How does an antibody grip a mostly helical surface where oily side chains lie among acids, bases and amides? It must cover the oily parts without leaving polar groups buried and unpartnered. That is the problem posed by this site on an HD domain-containing protein from Apibacter muscae.

The target sequence: MNYYQLVQDARQFSILAHKEQKYGAYPYDIHLGHVVEVLIRNAVGFYSEEDYTLLAVAWLHDILEDTNTSKEQLNIRFNINIAEIVYALTDGKGNTRKEKKEEVYKKIIYNQEAIIVKLADRIANVEFSLIHGNIEKIKKYYTEQKDLENYIKPNISTNLGKILFEYLEKIFTNNIYLIK

The starting antibody Fv: VH: QVQLQQSDAELVKPGASVKISCKASGYTFTKYSIHWAKQKPEQGLEWIGYINSNKGDAKYNEKFKGKATLTADKSSSTAYMQLNSLTSEDSAVYFCKRGGLDHWGQGTTLTVSS VL: DIQMTQSPASLSVSVGETVTITCRASENILGELAWYQQKQGKSPQLLVYAASNLADGVPSRFSGSGSGTQYSLKINSLQSEDFGSYYCQHLYDYPLTFGGGTRLEIK

Structure prediction before any mutation:
Amino acid sequence: MNYYQLVQDARQFSILAHKEQKYGAYPYDIHLGHVVEVLIRNAVGFYSEEDYTLLAVAWLHDILEDTNTSKEQLNIRFNINIAEIVYALTDGKGNTRKEKKEEVYKKIIYNQEAIIVKLADRIANVEFSLIHGNIEKIKKYYTEQKDLENYIKPNISTNLGKILFEYLEKIFTNNIYLIK
Amino acid sequence: QVQLQQSDAELVKPGASVKISCKASGYTFTKYSIHWAKQKPEQGLEWIGYINSNKGDAKYNEKFKGKATLTADKSSSTAYMQLNSLTSEDSAVYFCKRGGLDHWGQGTTLTVSS
Amino acid sequence: DIQMTQSPASLSVSVGETVTITCRASENILGELAWYQQKQGKSPQLLVYAASNLADGVPSRFSGSGSGTQYSLKINSLQSEDFGSYYCQHLYDYPLTFGGGTRLEIK
């Protein structure tokens, strides 16, 4: 099994589905690639189905939210597991903002791979904001860190998830002077 | 080394039912669907449907609704296809396939003969 | 349902020739097309996925191309082991229909 080729297949599928979508002034794939890079620099490789799942989900994690791609198309194109993880990372149903947030976190916390990708996504967002000096977004992510502490942290059971969460805490500690 | 081992060839009478098995190994059964296809000589391949091996729900090609019933047993990592009210038109080779890119079973030949 | 029209239905060619097999989808399938080779009495084997990506271990004389509704499989410098049947299948939406097949025979 050539996992590197399979990840590049997921990358190409995601890039085509996102079309001209932007992340700030950049094509959206800059953000998706950043999430993948966070995983790779934390020792996710191309050696196992588990590695493939994490990297493919990282490329695909916003596809249900932001594109016309359906969960069924992900199941056809990739597999049940990838489709379910991407679904878990997609905004929840509910009548209020609080209900939608609680529904999304409820889906995420029962899937360790969803937890890992959620944390990598947040790290990518925070790192991008730091690089570009977007203090307003850094403050917003700092406030939202309470949600990750309340919902995600107690439910992390993987070493990678713990490493990513600790790194995220360290980013905020090291940059607290920007938040005051 | 993903493997899909199908049950042996069947010779059955019209009107009977048959249950074809597809035993999976070399991967986590609940992470991939199992698809089924029919191949008659000279008519090529037809997609029958798939079974979600984790949730147990199935999707069917409309042509095969009522003819085929797809199930999965997590504890034995085995998918099943039951074919009902058999006629000579059901004589074919039946394949299971793991969802995703590749990995086919070896095929099960069904002969319906009066 | 998306219908797949595959042509030709059969082809008689010599070793060393170049062969092109085509599939037309009744709707845009956005490159979600696979090609399979099937030897007599065997299961289909994947040759190409996502229209143009060669499956692992497939010889470079095989190539896939196309987009939208039009797709092709090309075999350069045909070898004796390439004779058999070829099928396309779209993987865009249910039902996942196959083309009618192409039987490639020795001339």
């Amino acid at each position: 099994m050539n996992y590197y080729q399979l990840v590049q297949d997921a990358r190409q599928f995601s890039i085509l589905a996102h079309k001209e979508q932007k992340y700030g002034a950049y094509p959206y794939d800059i953000h998706l690639g950043h999430v993948v890079e966070v995983l790779i620099r934390n020792a996710v490789g191309f050696y196992s189905e588990e590695d493939y799942t994490l990297l493919a989900v990282a490329w695909l994690h916003d596809i249900l939210e932001d594109t016309n791609t359906s969960k069924e198309q992900l199941n056809i194109r990739f597999n049940i597991n990838i489709a379910e993880i991407v679904y878990a990372l997609t905004d929840g149903k509910g009548n209020t903002r609080k209900e939608k947030k609680e529904e999304v976190y409820k889906k995420i916390i029962y899937n360790q791979e969803a937890i890992i990708v959620k944390l990598a996504d947040r790290i990518a967002n925070v790192e991008f904001s730091l690089i570009h000096g977007n203090i307003e977004k850094i403050k917003k992510y700092y406030t939202e860190q309470k949600d990750l502490e309340n919902y995600i942290k107690p439910n992390i059971s993987t070493n990678l998830g713990k490493i990513l969460f600790e790194y995220l805490e360290k980013i905020f500690t090291n940059n607290i002077y920007l938040i005051k | 080394q993903v493997q899909l081992q199908q049950s042996d060839a069947e010779l059955v009478k019209p009107g009977a039912s048959v249950k074809i098995s597809c035993k999976a190994s070399g991967y986590t059964f609940t992470k991939y669907s199992i698809h089924w296809a029919k191949q008659k000589p000279e008519q090529g391949l037809e997609w029958i449907g798939y079974i979600n091996s984790n949730k147990g729900d199935a999707k069917y090609n409309e042509k095969f609704k009522g003819k085929a019933t797809l199930t999965a047993d997590k504890s034995s990592s085995t998918a099943y296809m039951q074919l009902n009210s058999l006629t000579s038109e059901d004589s074919a080779v039946y394949f299971c396939k793991r969802g995703g890119l590749d990995h086919w079973g070896q095929g099960t030949t069904l002969t319906v003969s009066s | 349902d998306i219908q797949m029209t595959q042509s030709p239905a059969s082809l008689s060619v010599s070793v060393g020739e170049t062969v092109t097999i085509t599939c037309r989808a009744s709707e845009n399938i956005l490159g979600e097309l696979a090609w399979y080779q099937q030897k007599q009495g065997k299961s289909p084997q994947l040759l190409v996925y996502a229209a143009s990506n060669l499956a692992d271990g497939v010889p470079s004389r095989f190539s896939g191309s196309g987009s939208g509704t039009q797709y092709s499989l090309k075999i350069n410098s045909l070898q004796s082991e390439d004779f058999g049947s070829y099928y396309c299948q779209h993987l865009y939406d249910y039902p996942l229909t196959f083309g009618g097949g192409t039987r490639l025979e020795i001339k």

Every structure and binding outcome here is predicted, and none is measured. H: and L: mark the antibody's heavy and light chains, target residues have no prefix, and numbering runs sequentially along each chain.

What do H:Ser33→Glu in CDR-H1 and L:Leu30→Lys in CDR-L1 do to binding? They are predicted to strengthen it, and the variant becomes the running best. The longer glutamate rests against Ile80, as serine did, while L:30 has no lasting target contact either way. H:Tyr50 loses its hydrogen bond to Asn75, and H:Asn52 leaves Ile80, so the contacts do not explain the gain.

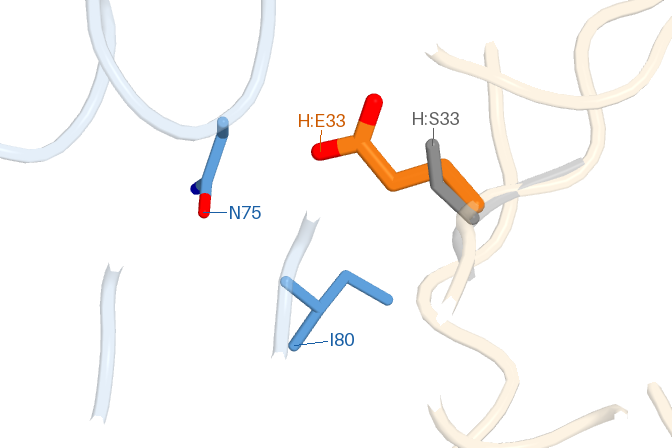
H:Ser33→Glu near Asn75 and Ile80, with the old side chain gray, the new one orange and target residues blue. In every panel, a dashed line is a polar contact in that particular model; the description keeps to bonds found in a majority of the models.

How would you characterise H:Tyr32→Ser in CDR-H1, H:Lys55→Arg in CDR-H2 and H:Arg98→Gly in CDR-H3 together? Very unfavourable: predicted binding suffers greatly, and the variant is dropped. It has no reliable modelled placement. Previously, the tyrosine hydrogen-bonded to Glu49 and Asn79, the lysine paired with Glu84, and the arginine grazed Met1. Serine probably cannot match the tyrosine's reach, but any of these replacements could be responsible.

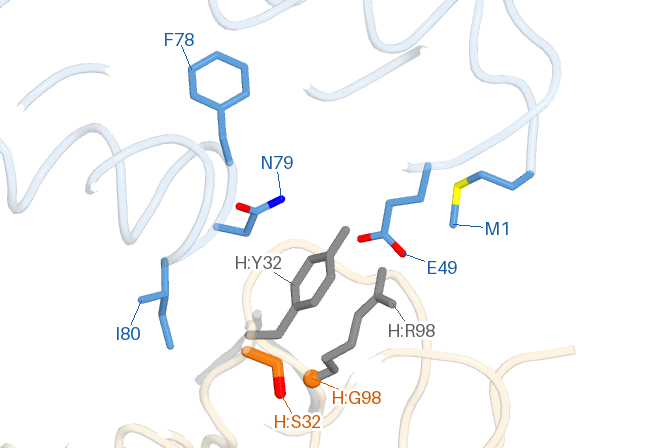
H:Tyr32→Ser and H:Arg98→Gly laid onto the earlier design's pose, near Met1, Glu49 and Asn79.

What is your best estimate for H:Gly100→Ala in CDR-H3, L:Glu32→Asn in CDR-L1 and L:Asp56→Ser in CDR-L2? They weaken binding, by this prediction, and are not kept. Alanine presses against Ile76 where glycine only brushed it. However, neutral asparagine gives up the salt bridge to Arg77, and serine loses the hydrogen bond to Asn2's backbone. Those losses may outweigh new hydrogen bonds to Asn75 and Asp9.

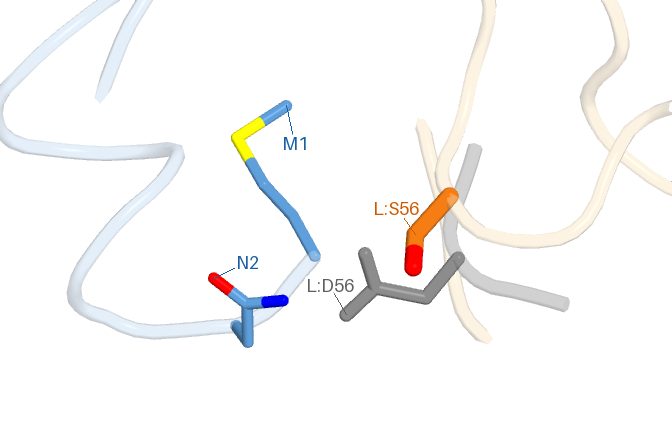
L:Asp56→Ser beside Met1 and Asn2.

Does L:Tyr92→Leu in CDR-L3 leave binding better or worse than the running best? Better, as modelled, so it is carried forward. Both side chains only skim Gln73 and Ile76, but elsewhere H:Lys59 gains a salt bridge to Glu72. The smaller leucine may help indirectly, by letting the antibody settle differently.

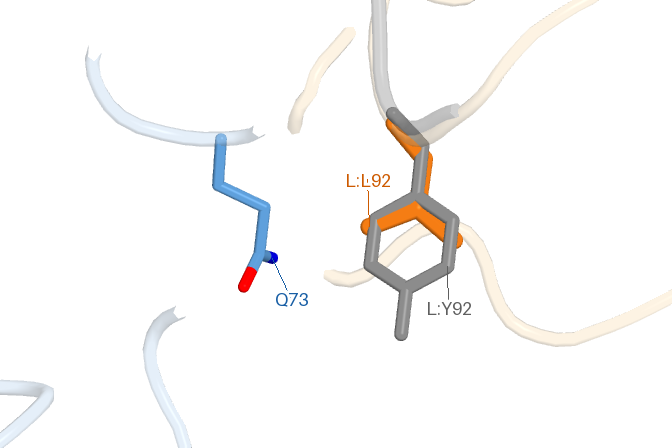
L:Tyr92→Leu beside Gln73.

What happens with H:Lys59→Arg in CDR-H2 and H:Gly100→Leu in CDR-H3? Predicted binding weakens sharply, and the pair is discarded. No dependable complex emerges. Arginine retains the charge that paired with Glu72, whereas leucine adds bulk where glycine lay near Ile76 and Phe78. Crowding is therefore plausible, though untested on its own.

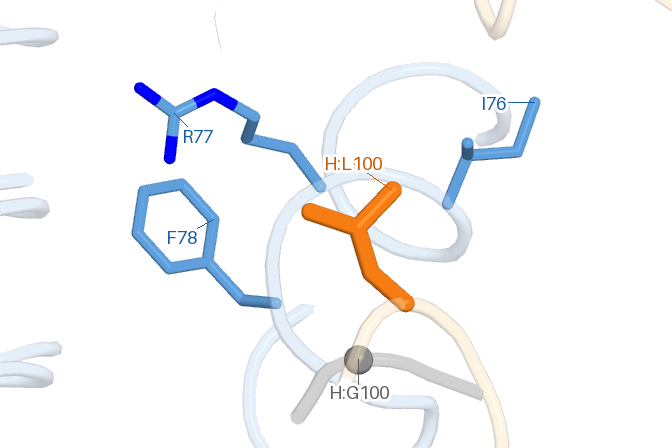
H:Gly100→Leu near Ile76, Arg77 and Phe78.

How would you describe the effect of H:Lys31→Tyr and H:Ile34→Met in CDR-H1, with H:Asn54→Lys in CDR-H2? Favourable: predicted binding improves, giving a new running best. Tyrosine preserves the backbone hydrogen bonds to Ile80 and Asn81 and adds contact with Glu49. Methionine, like isoleucine, stays clear of the target, and the new lysine just reaches Ile80.

Glu49 now hydrogen-bonds to H:Thr28 instead of H:Tyr32, and H:Gly100 bonds backbone to backbone with Ile76. The broad ring may help seat CDR-H1, but the credit belongs to the group.

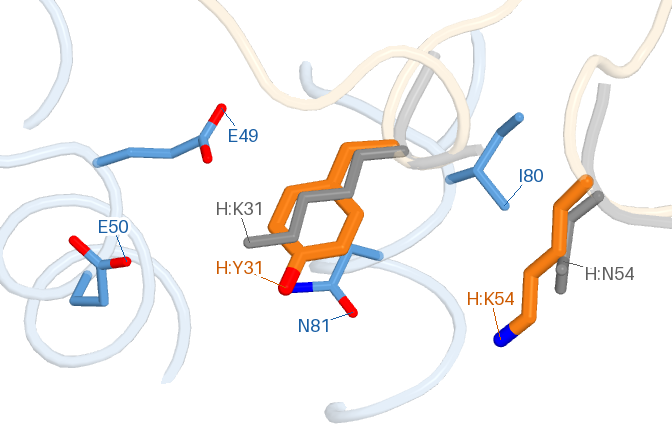
H:Lys31→Tyr and H:Asn54→Lys near Glu49, Ile80 and Asn81.

Would you expect H:Tyr32→Gln, with H:Leu101→Ala and H:Asp102→Ser in CDR-H3, to strengthen, weaken or preserve binding? The prediction is a large weakening, so the running best stands. Glutamine touches Asn79 but loses tyrosine's hydrogen bond to it. The shortened CDR-H3 side chains both let go of Met1, which leucine had covered and aspartate had held by its backbone. Separate anchors seem to loosen at once.

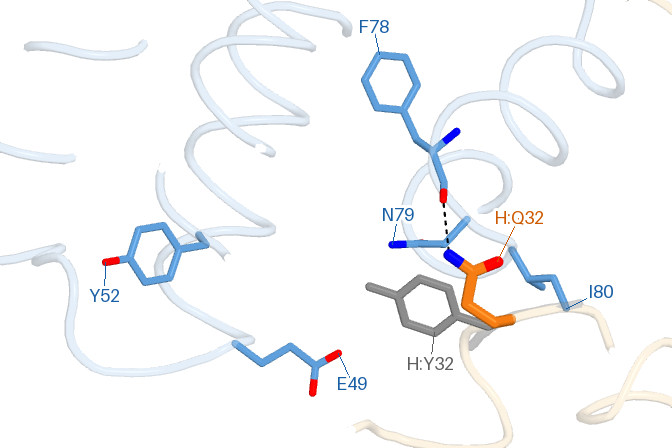
H:Tyr32→Gln near Glu49, Phe78, Asn79 and Ile80.

Is binding better or worse with H:Tyr31→His, H:Gly100→Ser and the framework replacement L:Tyr49→Ile? Worse, by prediction, and none is retained. Histidine hydrogen-bonds to Glu49, but H:Thr28 stops doing so. Serine bonds to Ile76's backbone, as glycine did, and isoleucine still meets Met1 and Asp9. These look like exchanged contacts more than added ones, and no single cause stands out.

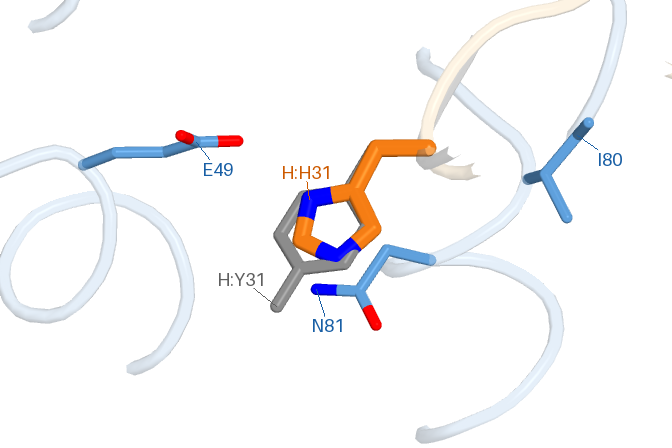
H:Tyr31→His near Glu49, Ile80 and Asn81.

What does L:Ala50→Tyr in CDR-L2 do to binding? It is predicted to weaken it, so alanine stays. Alanine hardly reached Arg77, while tyrosine lies against it and hydrogen-bonds to its backbone. Yet the backbone bonds from H:Thr28 to Glu49 and H:Gly100 to Ile76 disappear. The ring may win its local contact by nudging the heavy chain out of place.

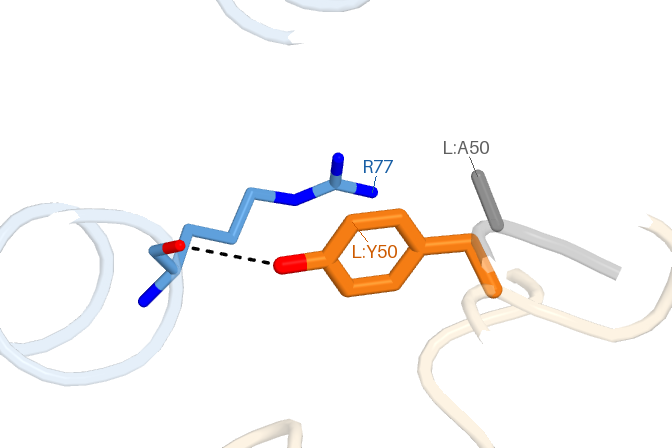
L:Ala50→Tyr beside Arg77.

How would you judge H:Tyr31→Leu with H:Asp102→Leu? Strongly unfavourable: computed binding falls a long way, and both are set aside. H:Leu31 still meets Glu49 and Asn81 but loses the backbone bond to Asn81. H:Leu102 has no side-chain oxygen to hold Met1's backbone. H:Leu101 also slips off Met1, and the Glu72 salt bridge breaks. Oily bulk appears a poor substitute for polar anchoring here.

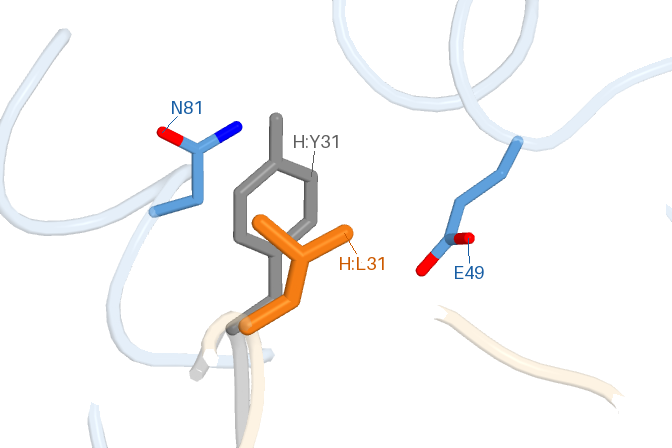
H:Tyr31→Leu beside Glu49 and Asn81.

What would you estimate for L:Glu32→Asp, L:Asn53→Gly in CDR-L2 and L:Tyr94→Phe in CDR-L3? They weaken binding greatly, by this prediction, and go no further. The shorter aspartate still pairs with Arg77 but no longer lies along it. Glycine forfeits the hydrogen bond to Gln12, while phenylalanine keeps tyrosine's contacts with Glu72 and Ile76. Lost reach may matter, though no replacement is isolated.

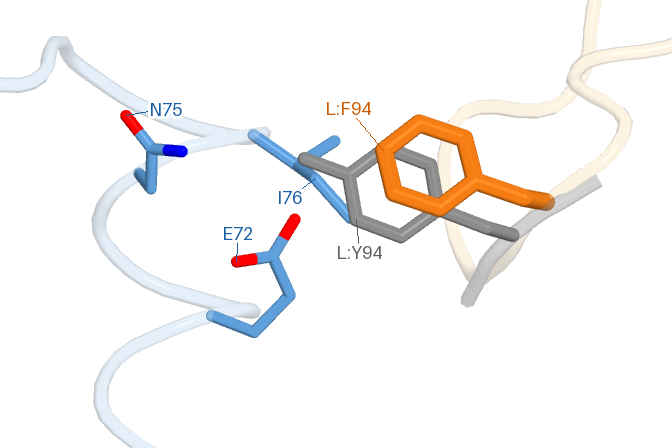
L:Tyr94→Phe near Glu72, Asn75 and Ile76.

Does H:Tyr32→Ile alone do better or worse than the running best? Far worse, as modelled, so tyrosine remains. Isoleucine touches Asn79 but cannot offer it a side-chain hydrogen bond, and contacts with Ile76, Met1 and Gln12 fall away elsewhere. Together with the serine and glutamine rounds, this suggests that a long ring tipped with a hydroxyl steadies the wider interface.

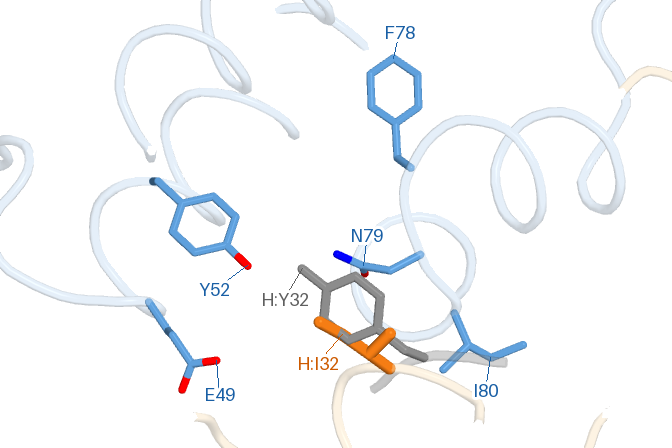
H:Tyr32→Ile near Glu49, Phe78, Asn79 and Ile80.

What does L:Tyr49→Asn do to binding? It weakens it in the prediction and is not adopted. Tyrosine lay against Met1 and Asp9, whereas the small amide only grazes Arg77, and H:Leu101 loses Met1 too. This framework position apparently needs bulk, although the earlier isoleucine kept those contacts without yielding a better design.

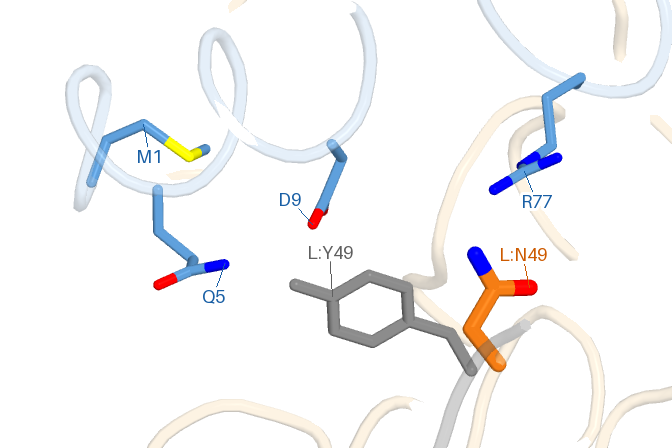
L:Tyr49→Asn near Met1, Gln5, Asp9 and Arg77.

How would you characterise H:Thr28→Tyr in CDR-H1, H:Asn52→Val in CDR-H2 and L:Asp56→Gln? Unfavourable: predicted binding suffers, leaving the running best unchanged. Tyrosine keeps the backbone bond to Glu49 but swaps threonine's side-chain bond for one to Glu50. Valine loosens the contact with Ile80, and glutamine leaves Gln5. The Glu72 salt bridge and Ile76 backbone bond also vanish, perhaps outweighing the new contacts.

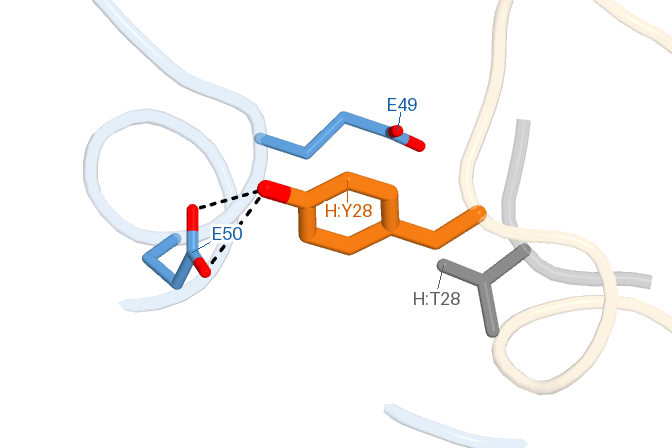
H:Thr28→Tyr beside Glu49 and Glu50.

Would H:Asp102→Trp with L:Ala50→Tyr strengthen, weaken or preserve binding? They weaken it severely, by this computed estimate, and are dropped. Tyrosine again leans on Arg77, while tryptophan loses aspartate's bond to Met1 and finds no stable partner. Since the tyrosine alone cost less, the further decline points to H:102. Serine, leucine and tryptophan all lose that bond, suggesting that a compact carboxylate suits this spot.

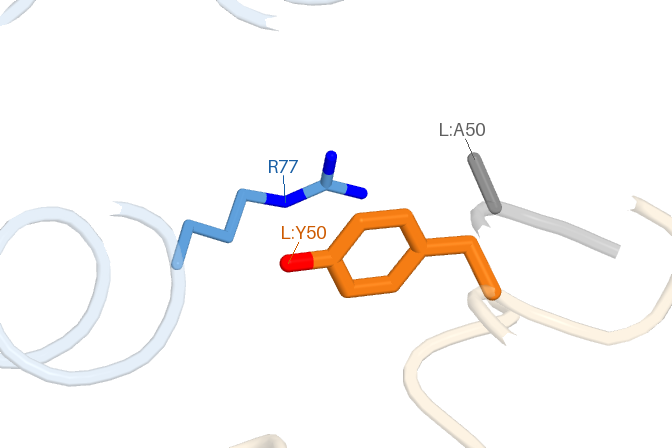
L:Ala50→Tyr beside Arg77.

The overall best carries H:Lys31→Tyr, H:Ser33→Glu, H:Ile34→Met, H:Asn54→Lys, L:Leu30→Lys and L:Tyr92→Leu. It is predicted to bind far better than the starting antibody, with a confidently modelled interface.

Its sequence: VH: QVQLQQSDAELVKPGASVKISCKASGYTFTYYEMHWAKQKPEQGLEWIGYINSKKGDAKYNEKFKGKATLTADKSSSTAYMQLNSLTSEDSAVYFCKRGGLDHWGQGTTLTVSS VL: DIQMTQSPASLSVSVGETVTITCRASENIKGELAWYQQKQGKSPQLLVYAASNLADGVPSRFSGSGSGTQYSLKINSLQSEDFGSYYCQHLLDYPLTFGGGTRLEIK

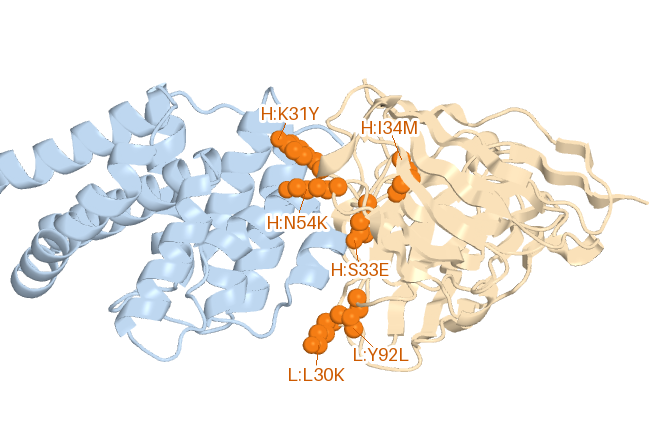
The whole final complex, with the target pale blue, the antibody pale orange and side chains that differ from the start as orange spheres.

So what does this target want? The predictions favour a binder that follows the stretch from Ile76 to Asn81 while also holding Glu49 and the N-terminus. The clearest preferences are tyrosine at H:32 for Asn79, tyrosine at L:49 for Met1 and Asp9, aspartate at H:102 for Met1's backbone, and leucine over tyrosine at L:92.

With less isolated evidence, they favour H:Tyr31 and H:Thr28 at Glu49, glycine at H:100 against Ile76's backbone, and L:Asn53 at Gln12. Nonpolar surfaces cover Ile76 through L:Tyr94 and L:Leu96, and Met1 through H:Leu101. Opposite charges pair L:Glu32 with Arg77, H:Lys59 with Glu72, and H:Lys55 with Glu84.

The predictions argue against enlarging L:Ala50 or H:Gly100, shrinking the anchoring tyrosines, and accepting a new local contact at the cost of backbone hydrogen bonds elsewhere.